Designing a minibinder against a Klosneuvirinae NFACT RNA-binding domain-containing protein

Target sequence, possibly one domain of the full protein: MVKEDDSYPNNKIKIGENKEENDTLVKSAKDTDIWFHLSNLPSCHVILECDKKNEATKDMIRYCAQLVKQNTKYKNFSKLKVTYTEIRNVRRTSTVGMVILKGKTNDIVI

Starting minibinder, 63 residues: GISSELLERIIRMAKEALKEILEELGIEVPEDQEYIVHADDESVNIEFPGNINVYYDLEEVEQ

Modelled complex:
């Protein structure tokens, strides 16, 4: 079941916990929503819902990156890299659970 | 770890998916491209040239 986080009332956060949930989140997300995943490590997908009236802030980005880390077996590691990008740069494939990032991506170390 | 046979299959699937996406976007599909693989028994992540990254999280059997 997809988890939701209500910490930012105008920017809902959704967390996928398996490949079917992750696929559904990416399929239903808006191009302006932000996708988060550990860099090159196994990870849940986290989606921060954004639009022109409710843009992501630095605090929100750091919070979502921490949320990704907390939902993995790496939660007690120091200095994990998290990749984030707008959903417009994330493409679903015919293989459920496989996504392709094309375009600008960003990293934050948590 | 992941078996070499499973890894090769996943890389082929990623290349096919990338080809389909590039063709849909009208981008020429490179034939001879280098890539970097990050793989274990839980995920396969592939870096292709041109800021292209494939992420695939393997799902474990829950039993």
């Amino acid at each position: 079941m997809v988890k939701e986080d209500d910490s930012y009332p105008n920017n809902k956060i959704k967390i996928g916990e398996n490949k079917e949930e992750n696929d559904t989140l990416v399929k239903s997300a808006k191009d302006t929503d932000i996708w988060f995943h550990l860099s090159n490590l196994p990870s849940c997908h986290v989606i921060l819902e954004c639009d022109k009236k409710n843009e992501a802030t630095k605090d929100m980005i750091r919070y979502c990156a921490q949320l990704v880390k907390q939902n993995t077996k790496y939660k007690n590691f120091s200095k994990l890299k998290v990749t984030y990008t707008e959903i417009r740069n994330v493409r679903r494939t015919s293989t459920v659970g496989m996504v392709i990032l094309k375009g600008k991506t960003n990293d934050i170390v948590i | 770890g992941i078996s070499s046979e499973l890894l090769e299959r996943i890389i082929r699937m990623a290349k096919e998916a990338l080809k389909e996406i590039l063709e849909e976007l009208g981008i020429e599909v490179p034939e001879d491209q280098e890539y970097i693989v990050h793989a274990d028994d839980e995920s396969v992540n592939i870096e292709f040239p041109g800021n292209i990254n494939v992420y695939y999280d393997l799902e474990e059997v829950e039993q």

The site centres on a target strand around V99. The binder's third strand pairs with it, N53 and Y55 making backbone hydrogen bonds to target L101 and V99. The binder's first helix covers target R91, T93, M98, I100 and K102, while its other strands and an adjoining loop meet target N40, P42 and K73.

All structures and binding outcomes here are computed, and none has been measured. Each mutant is made from and compared with the reference, the best design so far, which at first is the starting design.

1. D57→S gives a poorer predicted binder. At the end of the third strand, the aspartate hydrogen-bonds to target H37 and the backbone of target S43. Serine loses both links, though its backbone pairs with target G97. The shorter, neutral side chain probably cannot bridge to this polar patch.

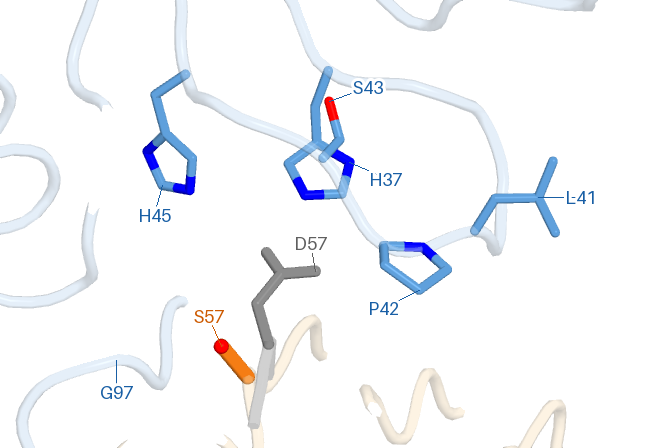
D57→S near target H37, S43 and G97, with the old side chain in gray, the new one in orange and target residues in blue. Each close-up shows one of several predicted models, with close polar atoms joined by dashes; a bond that most other predictions lack is treated as absent in the text.

2. With H38→Y, D40→V, N51→P and Y55→F together, the mutant is a much poorer predicted binder and has no reliable placement. In the reference, H38 rests against target N40, and Y55 lies over target W35 and H37 while hydrogen-bonding to T83. The two loop residues only graze the target. Blame cannot be divided among these mutations.

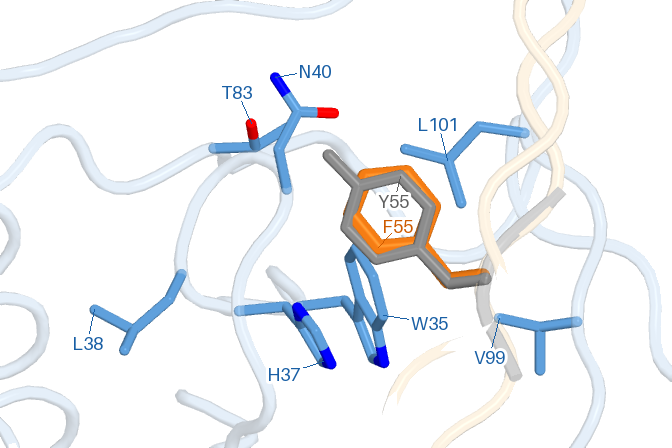
Y55→F beside target W35, H37, T83 and V99.

3. N45→Q, in the second strand, makes a much poorer predicted binder. Glutamine keeps the hydrogen bond to the backbone of target N40 and adds one to its side chain, while binder E47 loses its own bond to that residue. The longer amide may compete with E47, but this exchange hardly explains so large a drop.

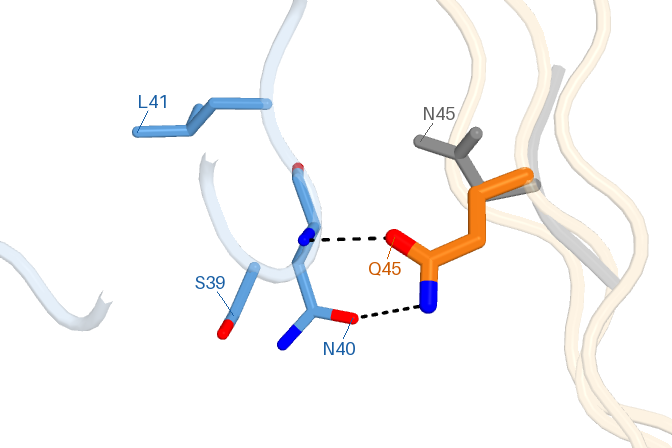
N45→Q beside target S39, N40 and L41.

4. S43→A yields a better predicted binder and becomes the reference. Both side chains sit against target P42, so the change shows mainly elsewhere. Binder N51 gains a hydrogen bond to target T105, and Y55 gains one to the backbone of target N40 as N45 loses its own. A methyl group suits a proline ring, but the benefit may come from this rearrangement.

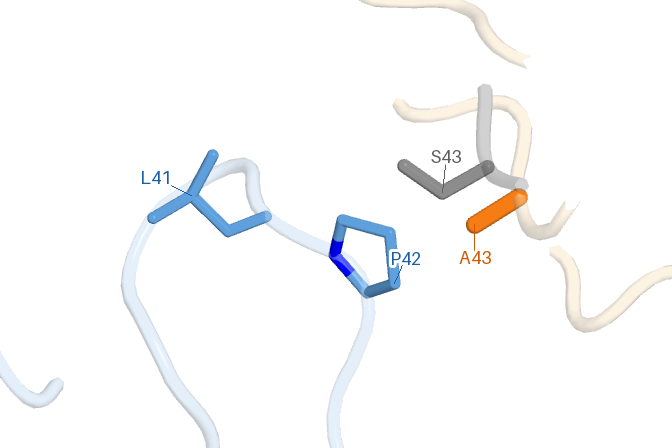
S43→A next to target L41 and P42.

5. Combining A17→R, I27→R, D57→N and L58→F produces a much poorer predicted binder that cannot be placed with confidence. The small helix residue A17 touches target T93, where arginine might not fit. I27 lies near target K102, which could repel a new positive charge. D57, here hydrogen-bonded to target N22, also loses its charge. None of these explanations is tested separately.

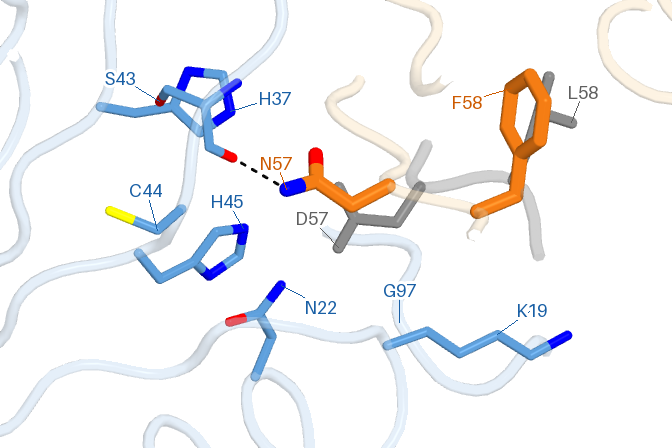
D57→N and L58→F near target K19, N22, H37 and G97.

6. Y55→F alone is a much poorer predicted binder. Phenylalanine keeps the strand pairing and the contact with target W35 and H37, and reaches target V99 and L101, but cannot hydrogen-bond to the backbone of target N40. Binder E47 also lets go of N40, and D40 replaces E42 in the salt bridge to target K73. In this background, the hydroxyl may help secure the target loop.

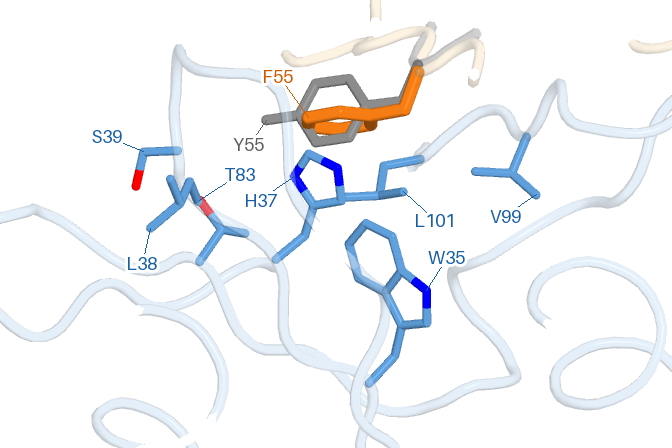
Y55→F among target W35, H37, V99 and L101.

7. The mutant carrying A43→S, P49→S, N51→G and Y55→K is a much poorer predicted binder, with no dependable binding geometry. It gives up the side chain through which N51 hydrogen-bonds to target T105, and the aromatic ring lying against target W35 and H37. Lysine is a doubtful substitute for that ring, although the other mutations may contribute.

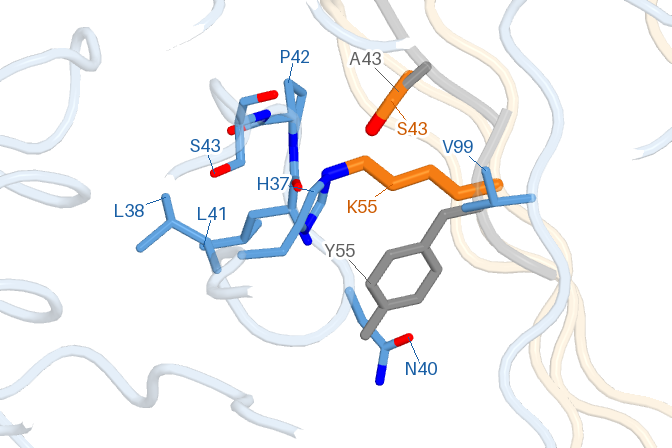
Y55→K and A43→S, laid onto the earlier design's pose, near target H37, N40, P42 and V99.

8. Shortening a helix side chain with I21→V gives a poorer predicted binder. Valine still touches target R91 and I100, so the partners are unchanged. With one carbon fewer, it presumably fills the space between them less completely.

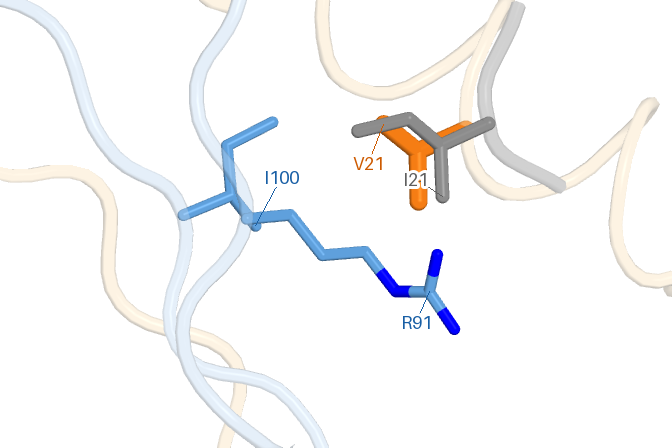
I21→V beside target R91 and I100.

9. L25→I, E42→P, E60→L and Q63→L add up to a much poorer predicted binder, whose position on the target is uncertain. In the reference, L25 leans on target K102, E42 forms a salt bridge with target K73, and E60 touches target N18. Proline removes that bridging charge and constrains the loop, which is one possible cause among several.

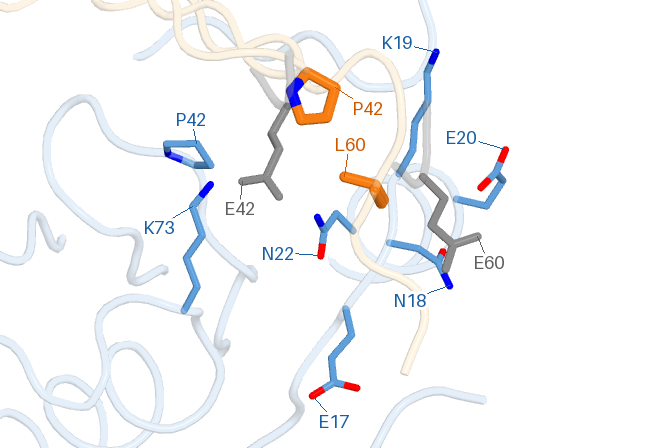
E60→L and E42→P, laid onto the earlier design's pose, near target N18, E20, P42 and K73.

10. D40→A, A43→S, N45→Q and Y55→F together give a better predicted binder, which becomes the reference. Binder A40 now touches target L41, S43 stays against target P42, and D41 makes a salt bridge to target K73. Q45 hydrogen-bonds to the backbone of target L38 and N40, while F55 nestles against target W35, H37, T83 and L101.

N45→Q and Y55→F were each harmful alone, so their effects depend on their neighbours. Perhaps glutamine takes over the hold on the target loop that the tyrosine hydroxyl provided. This comparison cannot credit any one mutation.

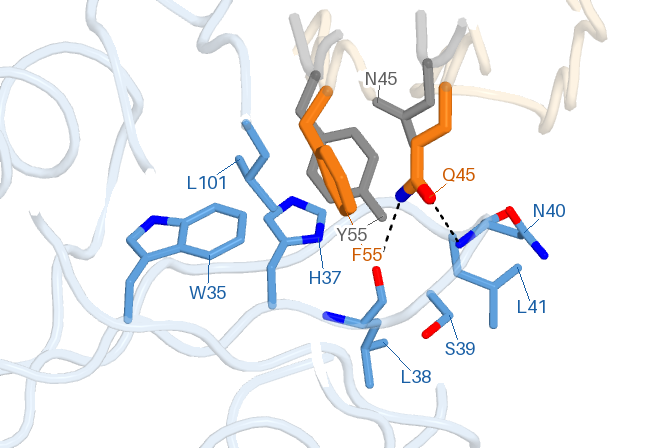
Y55→F and N45→Q near target W35, H37, L38, N40 and L101.

11. Q63→K leaves predicted binding about the same. The terminal glutamine only brushes target N71, whereas lysine forms a salt bridge with target E17 but also approaches the positive target K3. The charge effects may cancel, or the chain end may be too mobile to matter.

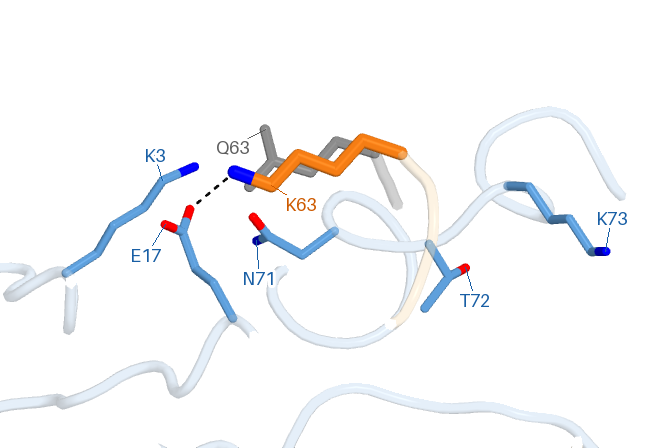
Q63→K near target K3, E17 and N71.

12. A much poorer predicted binder, lacking a trustworthy placement, results from A17→L, A40→D, N51→Q and F55→Y. The mutations at 40 and 55 undo part of the combination just adopted, and N51, which lies against target G103, is lengthened. Leucine may also crowd target T93, though enlargement at binder position 17 is again mixed with other changes.

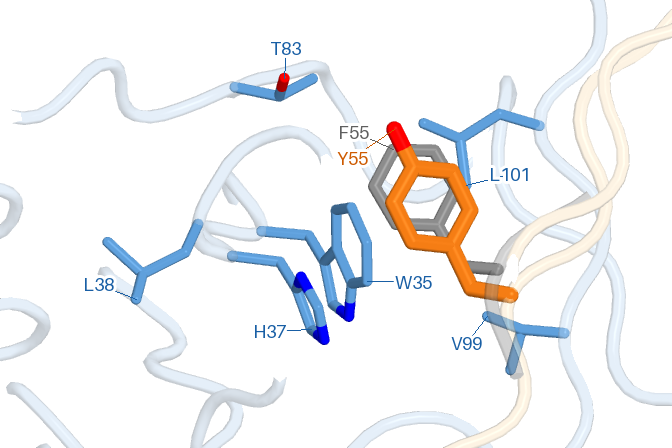
F55→Y beside target W35, H37, T83 and L101.

13. H38→S, E42→Y, Y56→W and E60→L make a much poorer predicted binder. Serine hydrogen-bonds to target N40 and leucine touches target N18 and K19, but the new tyrosine loses the contact E42 had with target P42. Tryptophan keeps the partners of Y56, target T95, G97 and M98. Meanwhile binder A14 parts from target M98, V54 from I100 and A40 from L41, suggesting that the extra bulk disturbs the fit.

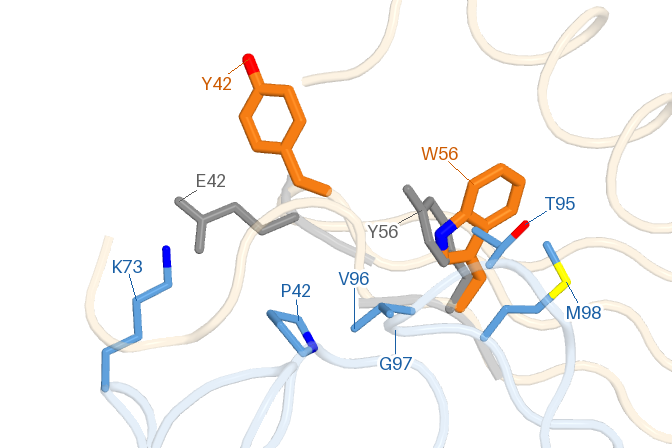
Y56→W and E42→Y near target P42, T95, G97 and M98.

14. With M13→I, V54→Y, Y56→M and E60→R, the design is a much poorer predicted binder and finds no convincing position. V54 and Y56 line the same face of the pairing strand, covering target M98 between them. Enlarging one and removing the other's ring could spoil that surface, although the changes in the helix and tail cannot be excluded.

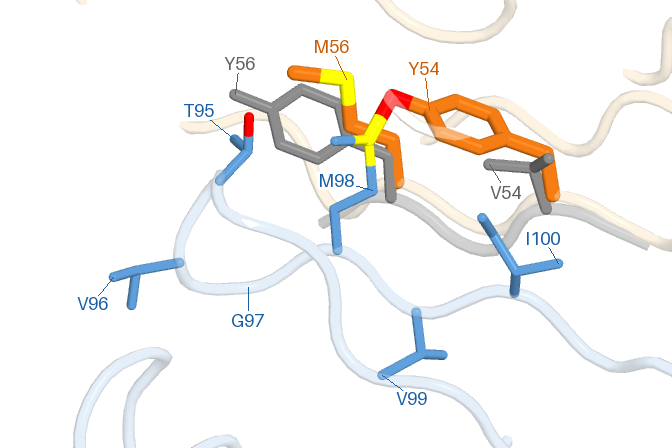
Y56→M and V54→Y near target T95, G97, M98 and I100.

15. A14→R, A17→G, E42→I and Y56→K also give a much poorer predicted binder with no reliable placement. A14 and Y56 both touch target M98, so long charged side chains replace part of a hydrophobic contact. Glycine removes the methyl group facing target T93 and may weaken the helix. Any of these, or the isoleucine near target P42, could be responsible.

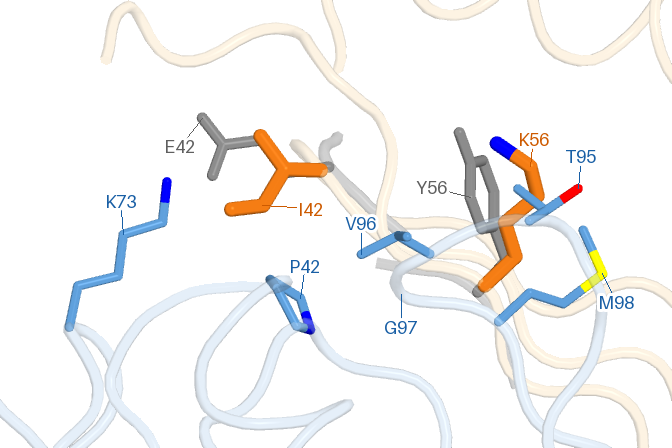
Y56→K and E42→I near target P42, T95, G97 and M98.

16. L25→W is a poorer predicted binder. Tryptophan lies against target R91 and K102 just as leucine does, and binder E24 gains a salt bridge to R91. Across the interface, however, Q45 loses its hydrogen bond to the backbone of target L38. The large ring may nudge the binder out of its preferred seat.

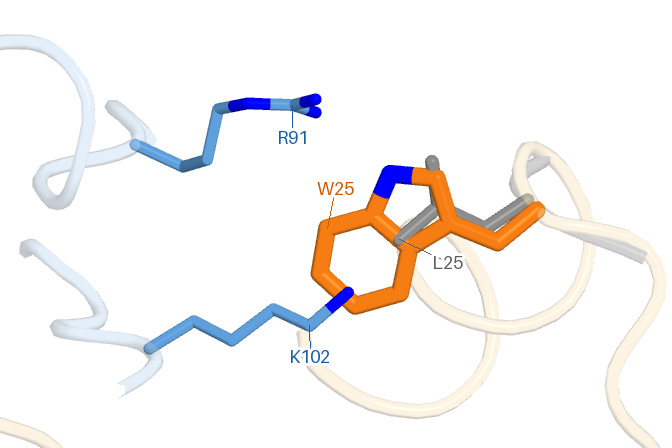
L25→W beside target R91 and K102.

17. After E62→D, the mutant is neither a better nor a poorer predicted binder to any clear degree. Glutamate only skims target N71, and aspartate makes no lasting contact. Shortening this tail residue while keeping its charge seems to matter little.

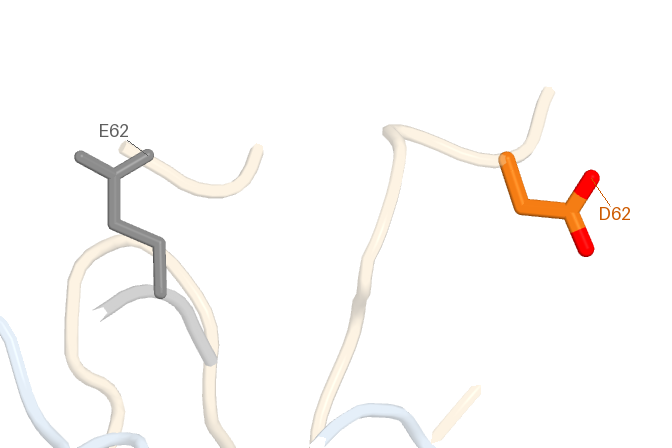
E62→D, with the old binder laid onto the new pose and no target residue close enough to draw.

18. Restoring the hydroxyl with F55→Y gives a poorer predicted binder. Tyrosine keeps the ring contacts and hydrogen-bonds to target T83, but binder Q45 loses its bond to the backbone of target L38. This isolates position 55: phenylalanine is favored in the present background, the reverse of mutant 6. The hydroxyl plausibly interferes with the way Q45 holds the target loop.

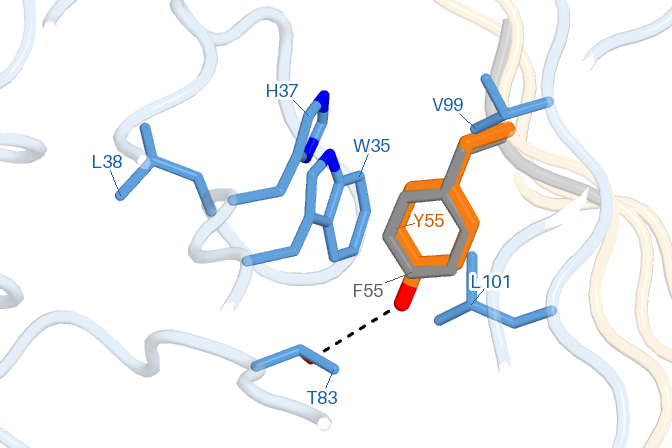
F55→Y near target W35, H37, L38 and T83.

19. D57→W produces a poorer predicted binder. Tryptophan touches target W35, H37, L41, P42 and V99 and keeps the backbone pairing with G97, but the hydrogen bonds to target H37 and S43 disappear. The binder shifts, pulling L25 from target K102, H38 from N40 and A40 from L41. As with serine, losing the carboxylate appears costly, and broader contact does not repay it.

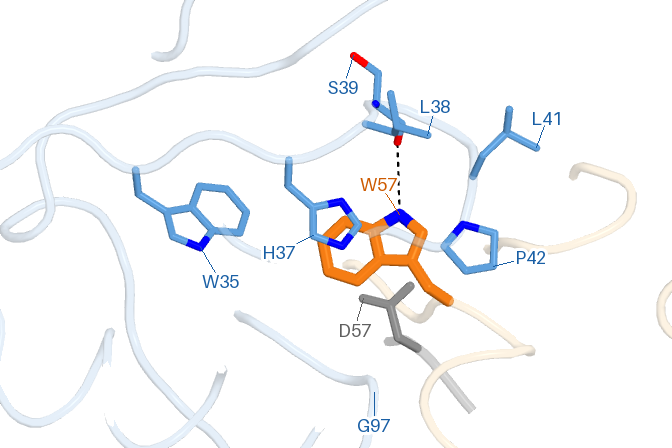
D57→W among target W35, H37, L41, P42 and G97.

The best design overall is mutant 10, a much better predicted binder than the starting design, with a confidently modelled interface. It differs from the start by D40→A, N45→Q and Y55→F, since position 43 has returned to serine.

Final sequence: GISSELLERIIRMAKEALKEILEELGIEVPEDQEYIVHAADESVQIEFPGNINVFYDLEEVEQ

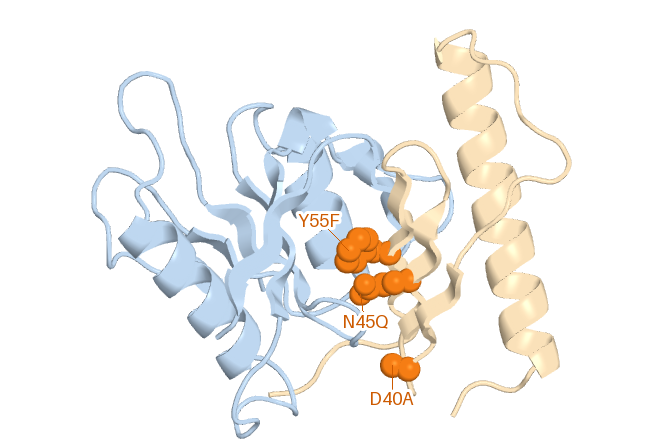
The whole final complex, with the target in pale blue, the binder in pale orange and side chains that differ from the start as orange spheres.

Against this target, the predictions favor a binder strand whose backbone, at 53, 55 and 57, pairs with target L101, V99 and G97. Position 55 suits an aromatic ring over target W35 and H37. Phenylalanine is preferred when accompanied by A40, S43 and Q45, with the glutamine holding the backbone of target L38 and N40; without that combination, tyrosine does better. At 57, aspartate is favored over both serine and tryptophan.

On the strand's other face, the favored design covers target M98 and I100 with V54 and Y56. Its helix places small alanines at 14 and 17 against target M98 and T93, and medium-sized aliphatic side chains at 21 and 25 against target R91, I100 and K102. An acidic loop residue meets target K73. The evidence for 14, 17, 54 and 56 is weaker, because they change only in combinations.

The predictions argue against shrinking I21, enlarging L25 to tryptophan, or introducing Q45 or F55 on its own. The mutations tried at tail positions 62 and 63 make little difference, and a new hydrogen bond or salt bridge is not by itself a sign of better predicted binding.